Fitting a nanobody to a Bacteroidota transcriptional regulator

The site on this transcriptional regulator from Bacteroidota posed a problem of mixed chemistry. Its helices set a bulky tryptophan among lysine, arginine and polar side chains, while the neighboring strands offered hydrophobic groups and backbone hydrogen bonds. A binder had to cover the nonpolar surface without leaving the charges unpaired. All structures and binding effects described here were computed, and none was measured.

Target sequence: MNTSHKPRTMTSTDNHRSCFDWGSNMQVIRKRNGEIAMTKSELVRFFGVTWRKLNYRLQTIMKSSNLHPDERCAGEEPVFINGQLKGYAPLYPLSIIIALSFLLSSTEAYLFRKYISRKLQTEAAIVTPIFLLGNTKN

Starting nanobody: QVQLQESGGGLVQAGGSLRLSCAASGYTSGIYYEGWYRQAPGKEREFVAAIDYDGDTEYADSVKGRFTISRDNAKNTVYLQMNSLKPEDTAVYYCAAELISSGPELYWGQGTQVTVSS

Folding the sequences together gives this model.
């Protein structure tokens, strides 16, 4: 029995997932709508680290006995190489992405931690007219 | 089940070159990441070089400028070109790979001996 296999029907709707990316001024932006879910390849690019470094930290997180099953994986994403389907990569949820950001030392990880901290501190903020805020977001 | 087969090891004089190959077979959902590690007698296994499915590469500082990793997707084979070899490069070289559908688990080959004589 292959313990790494996941049914495709559980992940078939992930084309509406959102992901983090970088804006023109090194600000964190969120692309698309839906729940945050990112592949390892997207995380390597986003955090500006090597595959090996990201994988080492991900292994550390996955060894934690405190993770609930829904915290380990947010679905799957098809991977195409030269137009051919080669497999279905795991998608990682926001909780894992935040955990990774605290275990990585890149500038991108630092900026992401600041972004998340700011978002959490302003979660209950009252809606303010946009013209008073200008176009600076951080 | 994926199988990794290393080849190209052997005995070479210092300053010489070798090319290691790692052929993957036994299929699979495809390979996300492949790399080379080495272990000298009495030392811990250490990272040498890696390439991901997008072609991005990483090298240990001790081999930068001397070693080059490359991939032939048609043959499912990864190469490690080792130039300007030093006695310190003497080790068993292991191929490692991560499959697309797995978590962070690595599959390992059995290793190939590289010996650099002074």
């Amino acid at each position: 029995m292959n313990t790494s296999h996941k049914p495709r029907t559980m992940t078939s709707t992930d084309n509406h997932r959102s992901c983090f990316d970088w804006g023109s001024n090194m600000q964190v932006i969120r692309k698309r709508n839906g729940e945050i879910a990112m592949t390892k390849s997207e995380l390597v690019r986003f955090f500006g680290v090597t595959w090996r470094k990201l994988n080492y930290r991900l292994q550390t997180i996955m060894k934690s006995s405190n993770l609930h099953p829904d915290e380990r994986c947010a679905g799957e994403e098809p991977v195409f190489i030269n137009g051919q389907l080669k497999g279905y990569a795991p998608l990682y949820p926001l909780s894992i992405i935040i955990a990774l950001s605290f275990l990585l030392s890149s500038t991108e990880a630092y900026l992401f931690r600041k972004y998340i901290s700011r978002k959490l501190q302003t979660e209950a903020a009252i809606v303010t007219p946009i013209f008073l805020l200008g176009n600076t977001k951080n | 089940q994926v199988q990794l087969q290393e080849s190209g090891g052997g005995l070479v004089q210092a300053g010489g070159s070798l090319r290691l190959s790692c052929a993957a077979s036994g299929y699979t959902s495809g390979i996300y990441y492949e790399g080379w590690y080495r272990q000298a007698p009495g030392k811990e296994r250490e990272f040498v070089a890696a390439i991901d499915y997008d072609g991005d590469t990483e090298y240990a500082d001790s081999v930068k400028g001397r070693f080059t990793i490359s991939r032939d997707n048609a043959k499912n084979t990864v190469y490690l070109q080792m130039n300007s070899l030093k006695p310190e490069d003497t080790a068993v070289y292991y191929c490692a790979a991560e499959l697309i559908s797995s978590g962070p688990e690595l599959y390992w080959g059995q290793g190939t001996q590289v010996t650099v004589s002074s």

Residues are numbered sequentially along each chain, not by an antibody scheme. Each variant was compared with its parent, the best design up to that point.

The first variant combined D52T in CDR2 with E105D in CDR3 and was predicted to bind better. The binder's Thr52 lay against target Trp51, as Asp52 had, while Asp105 grazed target Gln59, where Glu105 had made no lasting contact. An uncharged threonine may suit an indole ring better than a carboxylate does, but neither mutation was tested alone. Both were carried forward.

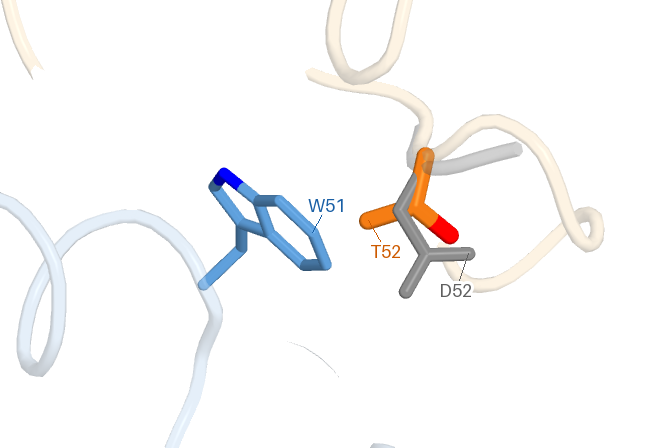
D52T beside target Trp51, with the old side chain in gray, the new one in orange and target residues in blue. In every panel, a dashed line is a polar contact in that particular model; some don't hold up in repeat predictions, and the text doesn't count them.

S29F, in CDR1, gave a predicted loss. Like the serine, the phenylalanine only brushed target Lys86 and Gly87. The larger ring found no extra surface to cover, though the contacts did not show why it did harm.

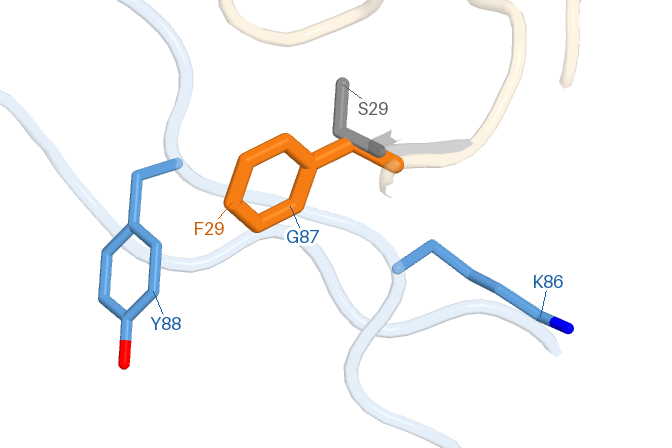
S29F with target Lys86, Gly87 and Tyr88.

With Y33W, also in CDR1, predicted affinity was higher. Both aromatic side chains rested against target Trp51, so the partner was unchanged, but the broader indole probably covered it more fully. Trp33 joined the parent.

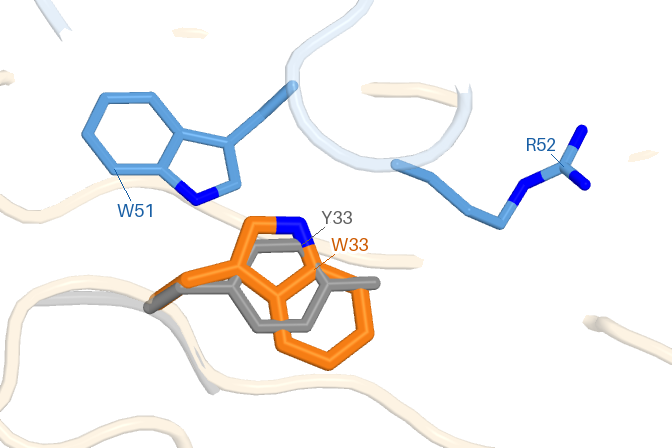
Y33W with target Trp51 and Arg52.

Pairing E98G with L106I in CDR3 brought a large predicted loss. The binder's Glu98 had formed a salt bridge with target Lys40 and a hydrogen bond to Trp51, and glycine supplied neither. Ile106, like leucine, only skimmed target Asn55 and Gln59. New contacts elsewhere, including a hydrogen bond from the binder's Gly103 backbone to Lys40, did not compensate. Removal of the carboxylate was the likelier cause, although it was not isolated.

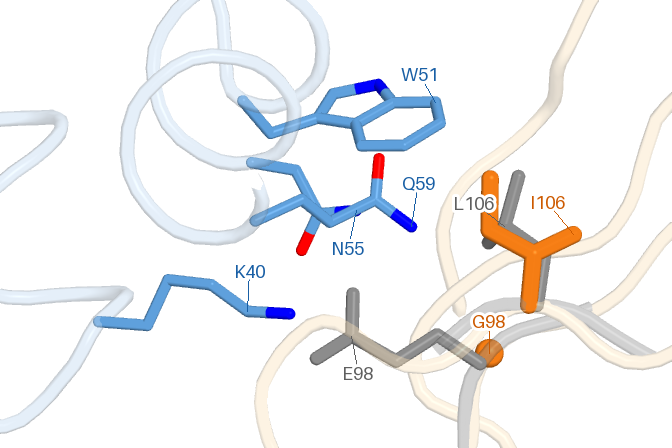
E98G and L106I with target Lys40, Trp51, Asn55 and Gln59.

L106K alone was predicted to bind far worse. The lysine kept a light contact with target Asn55 and lost the one with Gln59, but the larger changes lay elsewhere. Binder Tyr27 and Glu98 gained hydrogen bonds, while those from binder Gly30 to target Lys86 and from binder Tyr53 to target Ser41 disappeared. Binder Tyr32 also left target Ala89, suggesting that the loops had settled differently.

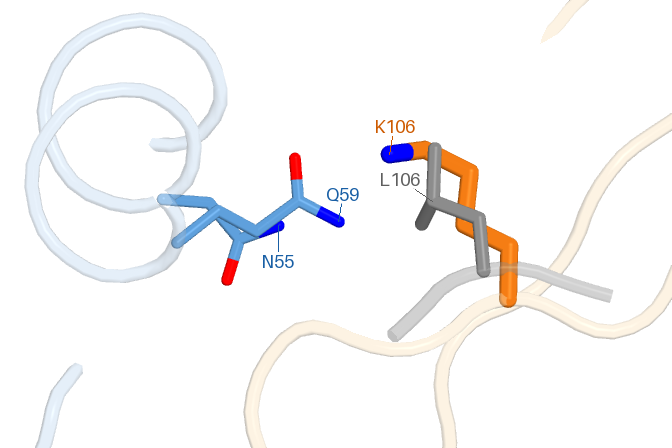
L106K with target Asn55 and Gln59.

Predicted affinity also fell sharply with I100T in CDR3. The isoleucine had nestled against the target's strands at Val79 and from Lys86 through Ala89, a surface that threonine reached only lightly. The neighboring binder Ser101 lost its hydrogen bond to the backbone of target Tyr88. A smaller, more polar side chain apparently could not fill this hydrophobic patch.

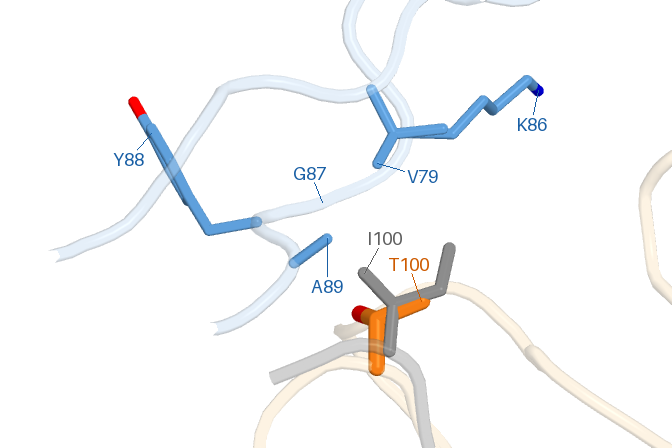
I100T with target Val79, Lys86, Gly87, Tyr88 and Ala89.

The next variant carried W33I and E98W, and its predicted loss was large. The binder's Ile33 still met target Trp51, though without an aromatic face. Its Trp98 leaned against target Asn55 in place of the salt bridge to Lys40 and the hydrogen bond to Trp51. Either mutation could have been responsible, but both a tiny and a bulky replacement for Glu98 had now accompanied steep predicted losses.

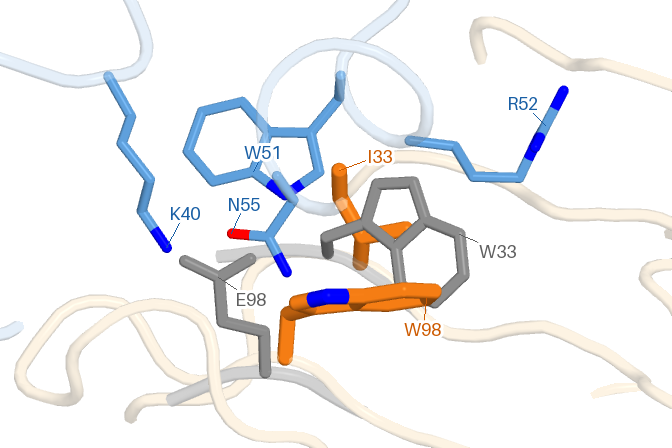
E98W and W33I with target Lys40, Trp51, Arg52 and Asn55.

G30Q, in CDR1, was predicted to bind much worse. The glycine had made a backbone-to-backbone hydrogen bond with target Lys86, which glutamine merely grazed, and binder Tyr32 and Tyr53 lost contacts as well. Glycine can adopt backbone angles that are unfavorable for other residues, and the loop may have needed that freedom to meet the strand.

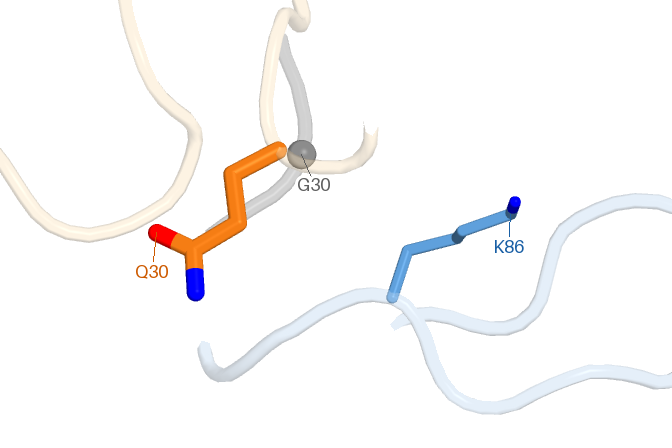
G30Q beside target Lys86.

Y32F removed only a hydroxyl group from CDR1, yet predicted affinity was far lower. The tyrosine had lain against target Trp51 and Ala89, whereas phenylalanine made only a glancing contact with Ser41. The hydrogen bonds of binder Gly30 and Tyr53 also vanished. The hydroxyl may have helped position the ring, but the parent's contacts revealed no partner for it on the target.

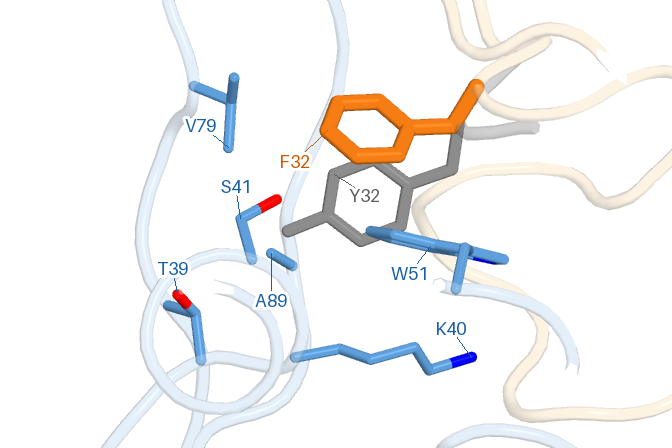
Y32F with target Thr39, Lys40, Ser41, Trp51, Val79 and Ala89.

E58Y, in CDR2, produced a large predicted loss. The glutamate had hydrogen-bonded to target Thr50 and formed a salt bridge with target Arg52, a charge pairing that tyrosine cannot make. The variant could not be placed reliably on the target, so the tyrosine's contacts remained unknown.

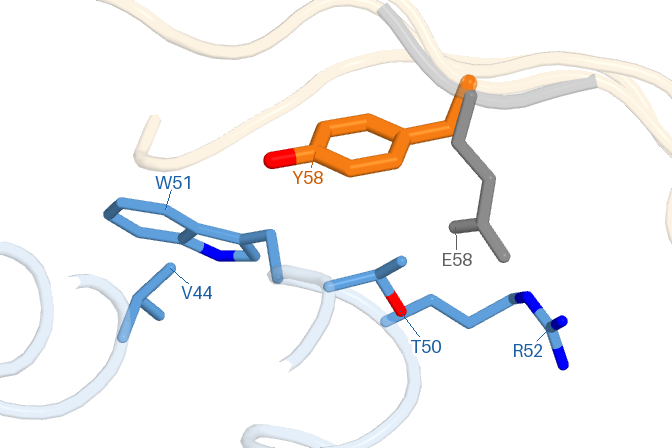
E58Y, overlaid on the parent's pose, with target Val44, Thr50, Trp51 and Arg52.

Together, T52R and D54N in CDR2 lowered predicted affinity. The binder's Arg52 still lay against target Trp51, and neither Asp54 nor Asn54 held a stable contact. The adjacent binder Tyr53, however, lost its hold on target Ser41 and Trp51. A long cation may have been harder to accommodate than threonine, though the two mutations were not separated.

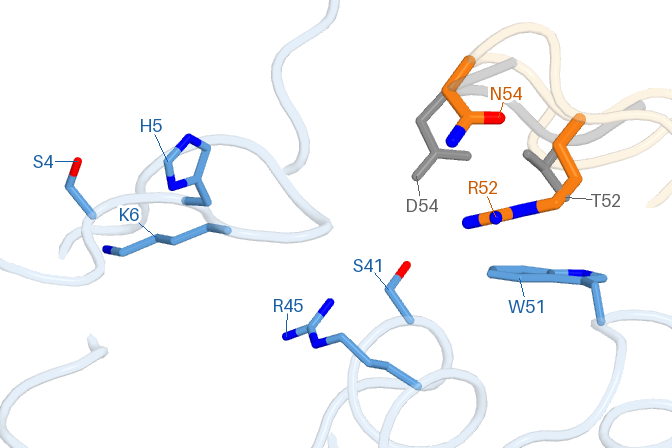
T52R and D54N with target Ser4, His5, Lys6, Ser41, Arg45 and Trp51.

Another CDR2 pair, T52K and D56S, was likewise predicted to bind worse. Lysine gave up the threonine's contact with target Trp51, and binder position 56 stayed clear of the target with either residue. Binder Tyr53 suffered the same losses as before, and Tyr32 left target Ala89. The recurrence hinted that a long basic residue at binder position 52 disturbed its neighbors.

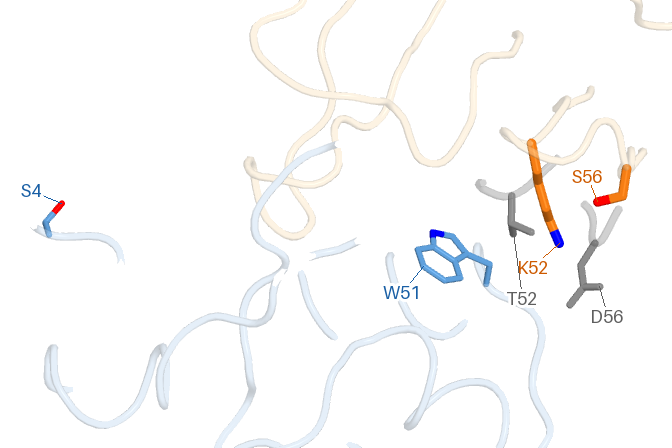
T52K and D56S with target Ser4 and Trp51.

D54G left predicted affinity essentially unchanged. Neither aspartate nor glycine engaged the target consistently, so this CDR2 side chain appeared dispensable. The parent was retained with Asp54.

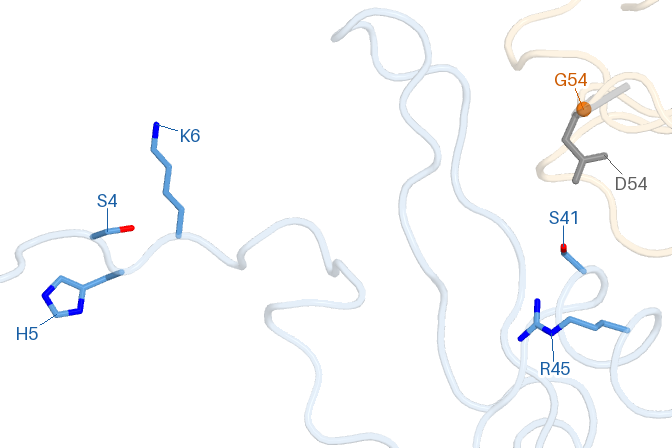
D54G with target Ser4, His5, Lys6, Ser41 and Arg45.

Combining D56N with L106K gave a predicted gain. The binder's Asn56, like the aspartate, had no persistent partner, and its Lys106 just reached target Asn55. Elsewhere, binder Tyr32 gained contact with target Lys40, and binder Glu98 both touched and hydrogen-bonded to Asn55. Hydrogen bonds from binder Glu58, Ser101 and Pro104 to target Thr50, Tyr88 and Gln59, respectively, were lost. Since L106K alone had caused a large predicted loss in the same parent, its effect apparently depended on position 56, in a way that direct contacts did not explain. Both mutations were kept.

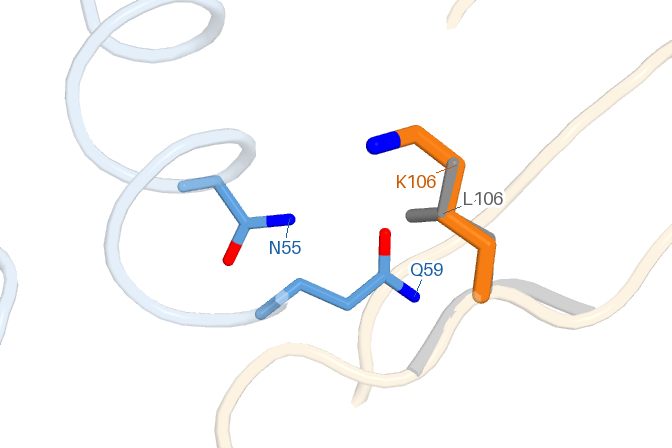
L106K, as modelled in the double mutant, with target Asn55 and Gln59.

A variant with W33F and I100W was predicted to bind far worse. In the parent, binder Trp33 had covered target Trp51 and binder Ile100 had fitted against the strands, but no trustworthy arrangement emerged for their replacements. The smaller ring may have covered too little, or the new tryptophan may have crowded the strands.

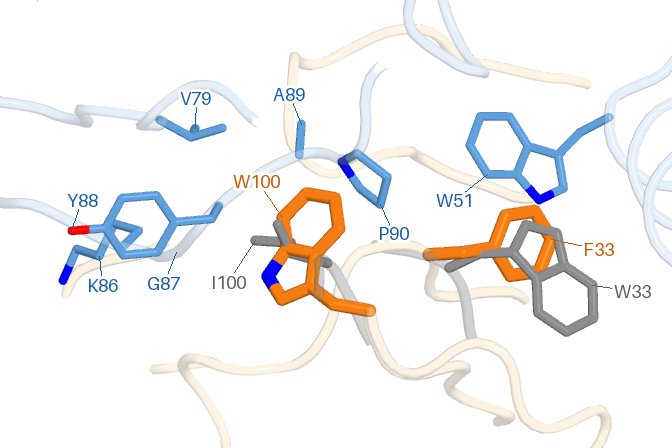
I100W and W33F with target Trp51, Val79 and Lys86 through Pro90.

The best design therefore carried Y33W, D52T, D56N, E105D and L106K. It was predicted to bind far better than the starting nanobody, and its interface was modelled with confidence.

Final nanobody: QVQLQESGGGLVQAGGSLRLSCAASGYTSGIYWEGWYRQAPGKEREFVAAITYDGNTEYADSVKGRFTISRDNAKNTVYLQMNSLKPEDTAVYYCAAELISSGPDKYWGQGTQVTVSS

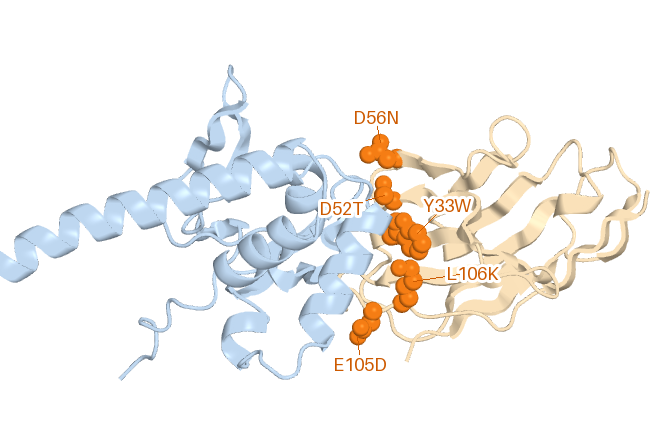
The final complex, with the target in pale blue, the binder in pale orange and side chains that differ from the start as orange spheres.

For this target, the predictions favored surrounding Trp51 with binder aromatics: tryptophan at 33 and tyrosine at 32 and 53, with the latter also hydrogen-bonding to target Ser41. Beside them, a compact threonine at binder position 52 appeared suitable. They favored retaining binder Glu98 and Glu58 to pair with target Lys40 and Arg52, respectively. Along the target's strands, they favored the hydrophobic Ile100 and the backbone hydrogen bond of Gly30, while binder Pro104 lay against the helix at target Leu58, Gln59 and Met62.

The predictions argued against removing either glutamate, replacing Gly30, dropping the Tyr32 hydroxyl or placing phenylalanine at binder position 29. Threonine at 100 was also disfavored, as were, less certainly, tryptophan there and long basic residues at 52. Lysine at binder position 106 was favored only in the company of Asn56.